The target is an NYN domain-containing protein from Nocardioides cavernae.

Target sequence: MSAAPVVTLDAPEDPVPLPGGPRATAQQHDVIGSVGPITALLWDLDNVTTKWRHLPELVAVLGEFAGPHAPKIAAGRRSTARRWAPLLNECGFETHSGGRSKSGADRQLLVRARQLHRSGVHRFLLASNDGDLARVAKLGELHVVTLDRRHVSQRLVGCASSIVVLRPIPALAHPESAAWTLGDVTPHA

Starting nanobody, numbered sequentially along the chain: QVQLVESGGGLVQAGGSLRLSCAASGSIFSKLSVGWYRQAPGKQREVVATSNTAGITPYADSVKGRFTISRDNDKNTVDLQMNNLKPEDTADYYCRALRIIEFLNAKTYWGQGTQVTVSS

Co-folded model of the target and the binder:
């Protein structure tokens, strides 16, 4: 007879993501065509967010910055997570509901970050301004993605290896001359 | 550098179909995230559909089930098949490529655009 170890109430091991999407894993084997360290993307859906019509671009840009095989974790309040989950799941995100409280989403991201760290992930791309998530820096190299540098908490500024500011696409008559996209602007450019 | 040229725009009746094509040159196309965007007069440019390097193709909610993006890495093209067109689809359509140069360093390329007009 073998029994699984008993998990304490303070450290849930297996958060349950919203249905219809993948379970994000840090692949333990070599990834074909991959060079450099595995990065996990952690996305706080209620914190770094955009209008629904721009959401597919934000999803695409964040995914490309993390890499084609990166574990991608998203979490938000129940209403946000459920609304976005069909798109996010289709795009390879593991999507979590944090329930009604804002701290529930942060807890989901931290639990998954610790699990990914134990699986060999030591670089994290964090889409959040929230200083409570600065604890991710204890697990590895932390890079913060934001839509407004001024919103980034001082706790994150103090521990992040870099802060990347994404810009929305501006309304332009000519796309080649002054086009702005998510990901066109590096910090302090 | 990457150059993108769109074609296939025009005037079409509501309920009709068009196929837009974007040809890319001077690049390692298979390593580009490519997509179609549109901008109606007086509105902000919005994403329509993308095709990332892992083969994932997110769509704007307003076009799901009607539009299909496809890429051909051998021909260096990304196409947008647009079915059941509505007047609300009237816009300039732009091809965009995103190239990741290194971690957190990316370059974006835009085409010149092609006009789609859907009459009722």
């Amino acid at each position: 007879m073998s029994a699984a170890p008993v998990v304490t109430l303070d450290a849930p091991e297996d958060p349950v993501p919203l249905p219809g999407g993948p379970r994000a894993t840090a692949q333990q084997h070599d990834v074909i065509g991959s060079v450099g360290p595995i990065t996990a993307l952690l996305w706080d859906l209620d914190n770094v967010t955009t209008k629904w019509r721009h959401l597919p671009e934000l999803v695409a840009v964040l995914g490309e910055f993390a890499g084609p095989h990166a574990p991608k974790i998203a979490a938000g309040r129940r209403s946000t997570a459920r609304r976005w989950a069909p798109l996010l799941n289709e795009c390879g995100f593991e999507t979590h509901s944090g329930g009604r409280s804002k701290s529930g989403a942060d807890r989901q991201l931290l639990v998954r970050a610790r699990q990914l760290h134990r699986s060999g992930v030591h670089r994290f791309l964090l889409a959040s301004n929230d200083g409570d998530l600065a604890r991710v820096a204890k697990l590895g190299e932390l890079h913060v993605v934001t839509l407004d540098r001024r919103h980034v908490s001082q706790r994150l500024v103090g521990c992040a290896s870099s802060i990347v500011v994404l810009r929305p696409i501006p309304a332009l008559a000519h796309p080649e001359s002054a086009a702005w996209t998510l990901g066109d602007v590096t910090p302090h450019a | 550098q990457v150059q993108l040229v769109e074609s296939g725009g025009g005037l079409v009746q509501a309920g009709g179909s068009l196929r837009l094509s974007c040809a890319a040159s001077g690049s390692i196309f298979s390593k580009l995230s490519v997509g179609w965007y549109r901008q109606a007069p007086g509105k902000q440019r919005e994403v329509v559909a993308t095709s990332n390097t892992a083969g994932i193709t997110p769509y704007a909610d307003s076009v799901k089930g009607r539009f299909t993006i496809s890429r051909d890495n051998d021909k260096n093209t990304v196409d947008l098949q647009m079915n059941n067109l509505k007047p609300e689809d009237t816009a300039d359509y732009y091809c965009r490529a995103l190239r990741i140069i290194e971690f957190l360093n990316a370059k974006t390329y835009w085409g010149q655009g092609t006009q789609v007009t859907v009459s009722s």

All structures here are models, so every effect on binding is a prediction, not a measurement.

## Variant 1: N52->D/I56->N

In the binder's CDR2, N52 rests against target E64 and I56 against target C91. Computed binding goes up, and this becomes the parent sequence. N56 keeps the C91 contact and adds a hydrogen bond to its backbone. That bond is the likelier benefit, since D52 puts a negative charge beside E64.

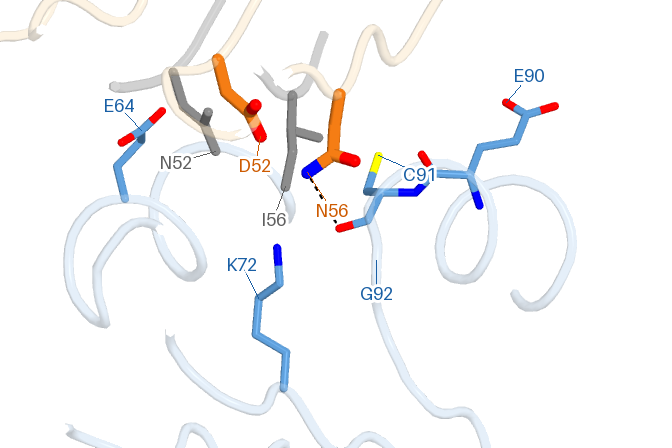
N52->D/I56->N near target E64, E90 and C91, with old side chains gray, new ones orange and target residues blue. The close-ups each come from a single predicted structure, whose polar contacts are dashed; the discussion ignores those that don't recur across predictions.

## Variant 2: D52->L/T108->Y

Binder D52 faces the like charge of target E64, while T108 in CDR3 now has no stable partner. The result is a predicted gain, and both mutations carry forward. L52 packs on target A60. Y108 lies against target A179, W180 and T181 and hydrogen-bonds to the W180 backbone, and binder N56 now bonds to the target's E90 backbone. Both charge relief and added packing could contribute.

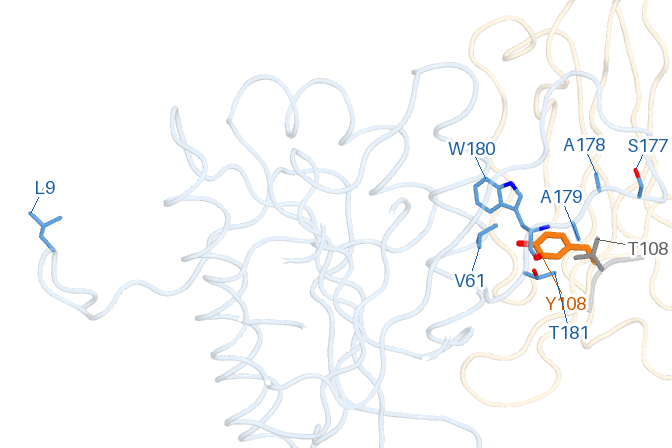
T108->Y beside target A179, W180 and T181.

## Variant 3: L104->G/Y108->I

In CDR3, L104 sits on target strand residues L125, H143 and V164, and Y108 holds the segment around W180. Computed binding drops sharply, and no reliable pose emerges. Glycine removes a hydrophobic side chain and isoleucine lacks tyrosine's ring and hydroxyl, so two anchors may weaken at once.

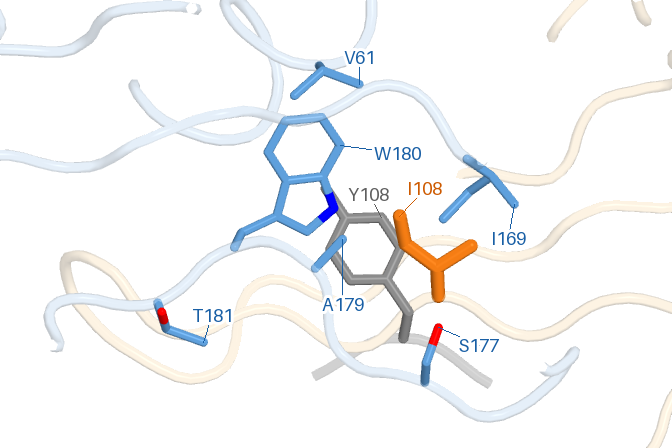
Y108->I near target A179, W180 and T181.

## Variant 4: T53->S/Y108->R

CDR2's T53 both packs on and hydrogen-bonds to target E64, and Y108 covers target A179 to T181. A large predicted loss follows. S53 keeps the bonds but not the packing, while R108 retains only contact with W180. The binder shifts and its S33 stops bonding to E64, suggesting that polar groups alone cannot replace the lost fit.

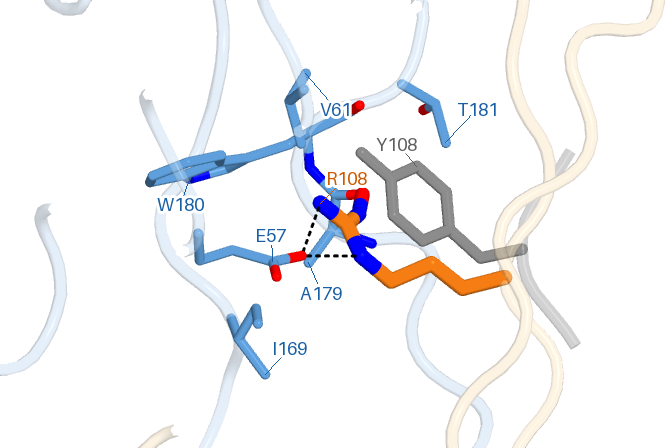
Y108->R near target A179, W180 and T181.

## Variant 5: N105->T/Y108->R

Binder N105 only grazes target L182, whereas Y108 is bonded to target W180. Computed binding goes down. T105 brushes target F65, R108 makes only faint contacts, and framework Q44 loses its hydrogen bond to target H54. A flexible, charged arginine is probably a poor substitute for the flat ring.

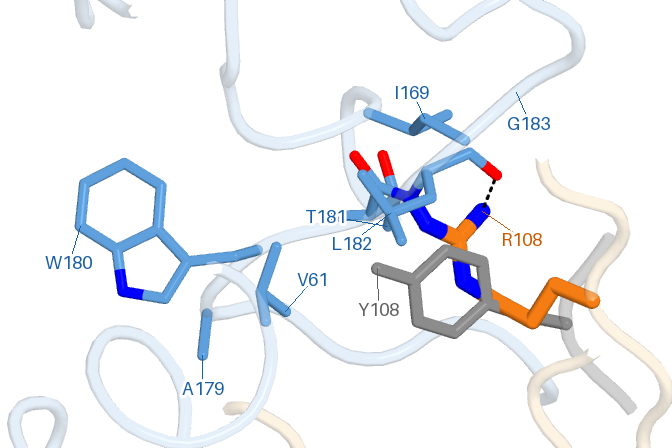
Y108->R among target I169, W180 and T181.

## Variant 6: L52->F/Y108->S

Binder L52 touches target A60, and Y108 lies along the W180 segment. This pair brings a steep predicted loss. F52 reaches both A60 and E64, but S108 merely skims target L9 and A11. The pose moves, and framework Y37, Q44 and V47 lose their contacts with target E57, H54 and P56. Either extra bulk at 52 or the missing ring at 108 could be responsible.

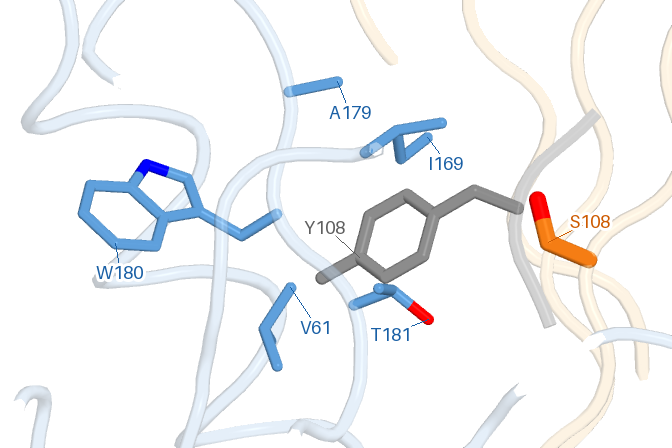
Y108->S near target A179, W180 and T181.

## Variant 7: L52->R/N56->Y

In CDR2, L52 meets target A60, while N56 bonds to the target's E90 backbone and rests on C91. Computed binding falls far below that of the parent sequence. The model cannot place this variant with confidence, so any explanation is tentative: both larger side chains may crowd the helices, and tyrosine gives up asparagine's amide.

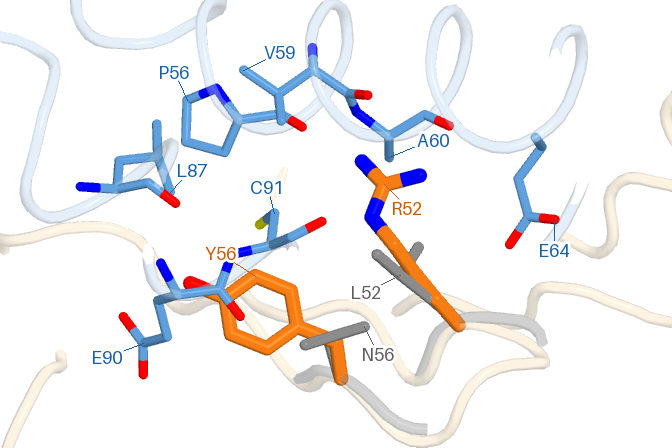
L52->R/N56->Y laid onto the parent sequence's pose, near target A60, E64, E90 and C91.

## Variant 8: R96->H/L104->I

CDR3's R96 lightly touches target E57 and V61, and L104 spans target L125, H143 and V164. The predicted loss is large. H96 finds no lasting partner, I104 keeps only V164, and hydrogen bonds from binder S33, Q44 and Y108 disappear. Isoleucine branches closer to the backbone than leucine, so shape may matter here as well as hydrophobicity.

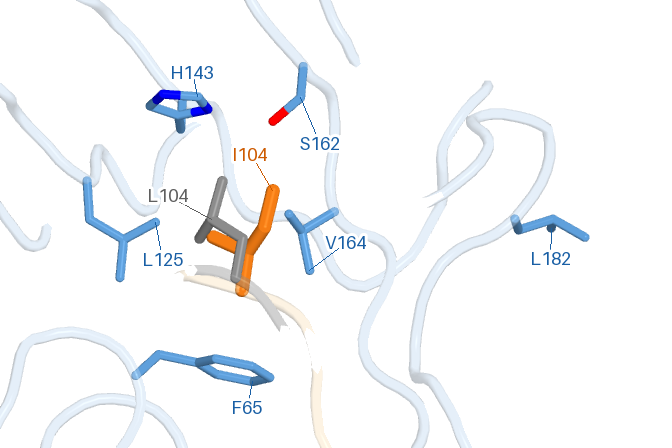
L104->I beside target L125, H143 and V164.

## Variant 9: I100->Q/F103->S

Within CDR3, I100 packs against target E64 and F65, and F103 against target R123 and H143. Computed binding goes down heavily, leaving no dependable pose. Both mutations replace nonpolar side chains with polar ones, which plausibly strips the loop of packing it needs.

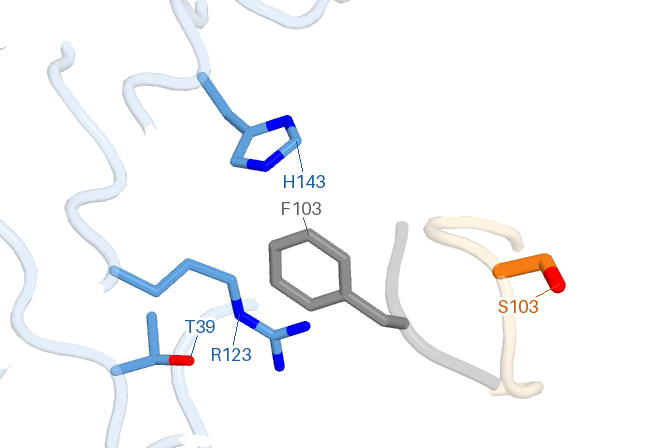
F103->S laid onto the parent sequence's pose, near target T39, R123 and H143.

## Variant 10: S33->Y/T53->S

S33 in CDR1 and T53 in CDR2 each pack on and hydrogen-bond to target E64. The variant shows a predicted loss. Y33 contacts A60 and E64 without the bond, and S53 keeps its bonds but loses packing. Binder P58 and R96 gain contacts with target E90 and W180, but these apparently do not offset the altered fit around E64.

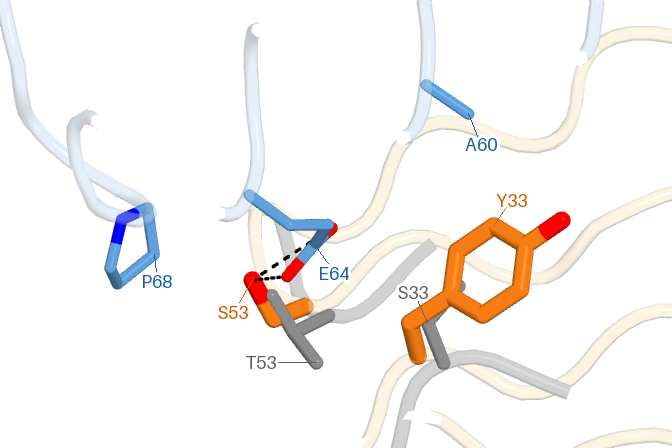
S33->Y/T53->S near target A60, E64 and P68.

## Variant 11: R96->K/F103->L

Binder R96 is in loose contact with target E57 and V61, and F103 lies on target R123 and H143. Despite the conservative chemistry, computed binding declines sharply. K96 forms a salt bridge with E57, but L103 loses H143, the pose shifts, and binder S33, Q44 and Y108 lose hydrogen bonds. An aromatic face may suit arginine and histidine better than leucine does.

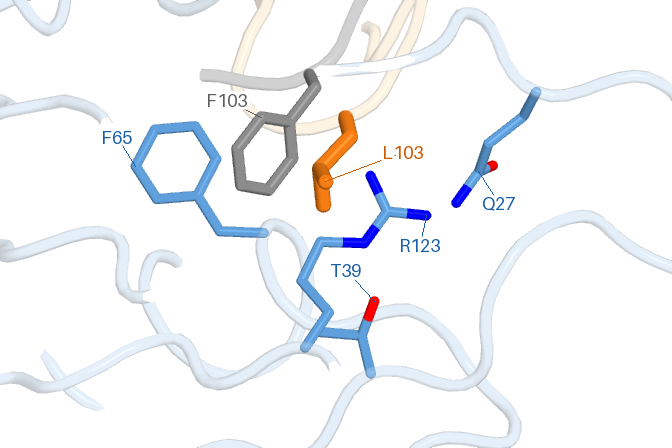
F103->L near target T39, F65 and R123, with the old binder laid onto the new pose.

## Variant 12: Y59->R/F103->T

CDR2's Y59 just reaches target P56, while F103 covers target R123 and H143. Together the mutations give a large predicted loss. R59 makes a salt bridge with target E90, but T103 has no persistent contact. Threonine is probably too small to cover the ring's patch, and the new charge pair does not compensate.

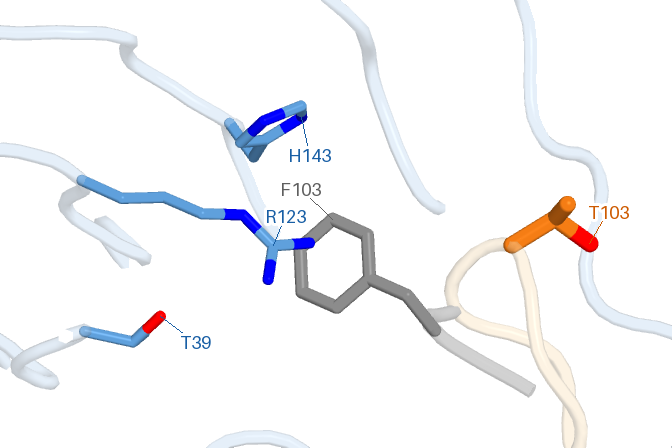
F103->T near target T39, R123 and H143.

## Variant 13: L104->T/A106->G

Binder L104 rests on target L125, H143 and V164, and nearby A106 on target F65. Computed binding is much lower, and the placement of the binder becomes uncertain. Both mutations remove nonpolar surface, and glycine may also loosen CDR3.

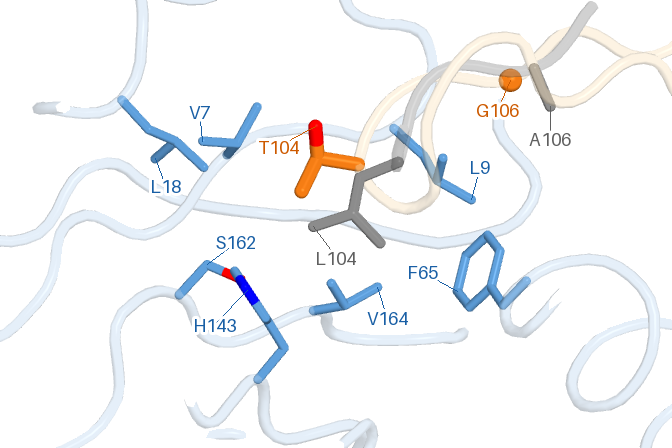
L104->T/A106->G near target F65, H143 and V164.

## Variant 14: F103->E/Y108->M

These two binder rings hold separate patches: F103 at target R123 and H143, and Y108 around target W180. Replacing them yields a major predicted loss and no trustworthy pose. Glutamate could in principle pair with R123, but neither it nor methionine offers the broad, flat surface that these sites seem to prefer.

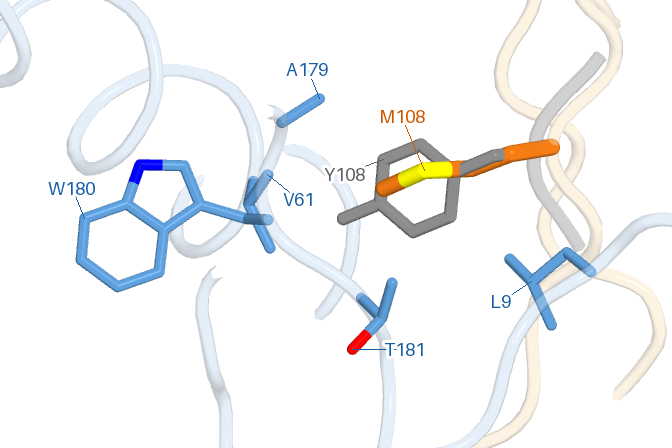
Y108->M near target A179, W180 and T181.

## Variant 15: E102->G/F103->P

CDR3's E102 has no regular target contact, while its neighbor F103 packs on target R123 and H143. Computed binding goes down steeply. G102 remains unengaged and P103 only brushes R123. The pose shifts, bringing binder A106 onto target L182 and Y108 onto I169. Besides removing the ring, a glycine-proline pair probably reshapes the loop.

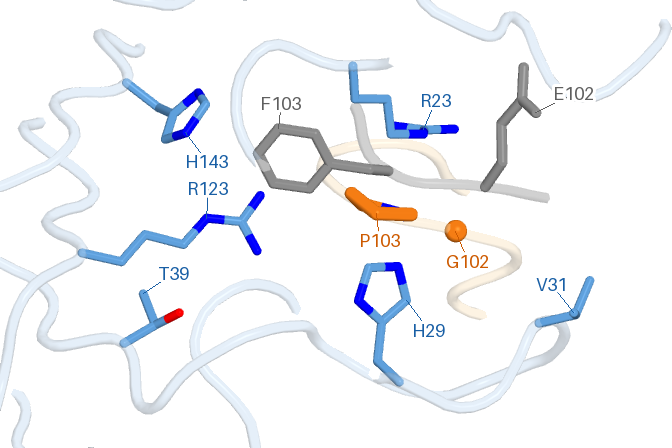
E102->G/F103->P near target T39, R123 and H143.

## Variant 16: S33->A/Y59->R

Binder S33 hydrogen-bonds to target E64, and Y59 has a marginal contact with target P56. The outcome is a predicted gain, making this the new parent sequence. A33 still packs on E64, so the serine's bond appears dispensable. R59 only grazes target P56 and L87, without the salt bridge seen in variant 12. The contacts do not explain the gain.

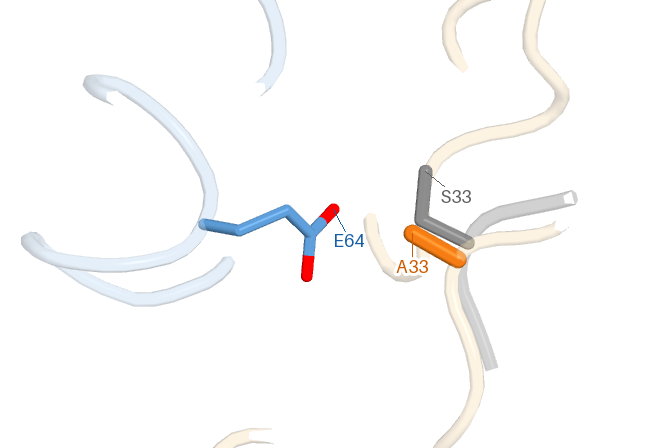
S33->A beside target E64.

## Variant 17: I100->F/F103->R

Binder I100 lies against target E64 and F65, and F103 against target R123 and H143. A large predicted loss results. F100 keeps both contacts, but R103 has no stable partner, possibly because R123 repels it. The pose shifts: binder E102 and L104 meet target V31 and I32, and A106 leaves F65.

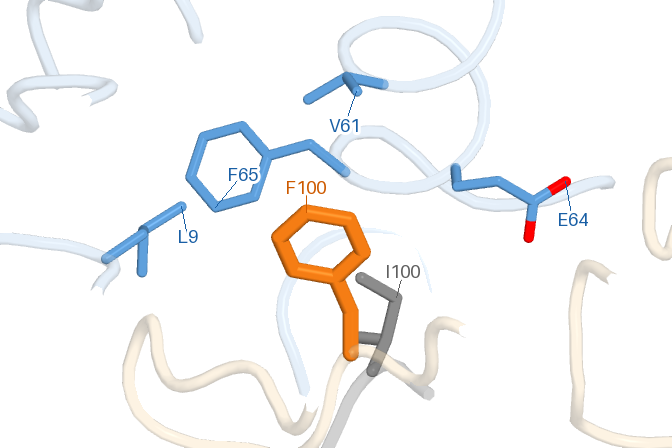
I100->F near target V61, E64 and F65, with the old binder laid onto the new pose.

## What the predictions favor

Variant 16 is the best design overall. It carries S33->A/N52->L/I56->N/Y59->R/T108->Y, has a confidently modeled interface, and shows a large predicted gain over the start.

Final sequence: QVQLVESGGGLVQAGGSLRLSCAASGSIFSKLAVGWYRQAPGKQREVVATSLTAGNTPRADSVKGRFTISRDNDKNTVDLQMNNLKPEDTADYYCRALRIIEFLNAKYYWGQGTQVTVSS

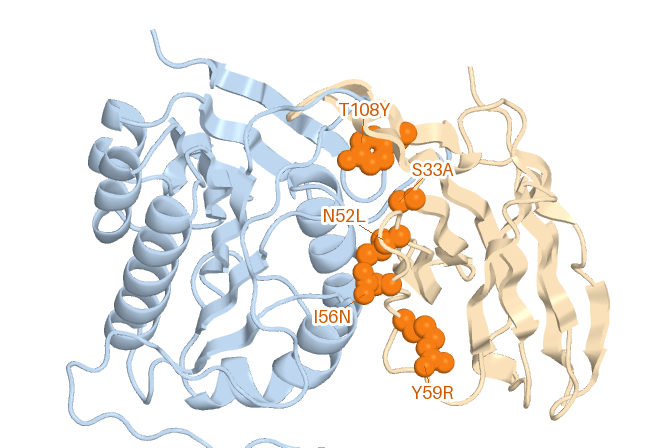
The final complex, with the target pale blue, the binder pale orange and side chains that differ from the start as orange spheres.

Because mutations came in pairs, each preference is an inference. In CDR3, the predictions favor phenylalanine at 103 against target R123 and H143, leucine at 104 on the neighboring strands, and tyrosine at 108 against W180 and T181. Every variant replacing one of these shows a predicted loss. Nonpolar I100 and A106 cover target F65.

Around target A60 and E64, the models favor compact packing from binder A33, L52 and T53, with the threonine also supplying hydrogen bonds. At 56 they favor a small amide that can bond to the target backbone near E90 and C91. Binder R96 pairs with target E57, while framework Y37, Q44 and V47 hold the same helix from R53 to E57.

The predictions argue against a negative charge beside E64, bulky rings at 33 or 52, and shrinking or charging the CDR3 anchors, even when a salt bridge forms elsewhere.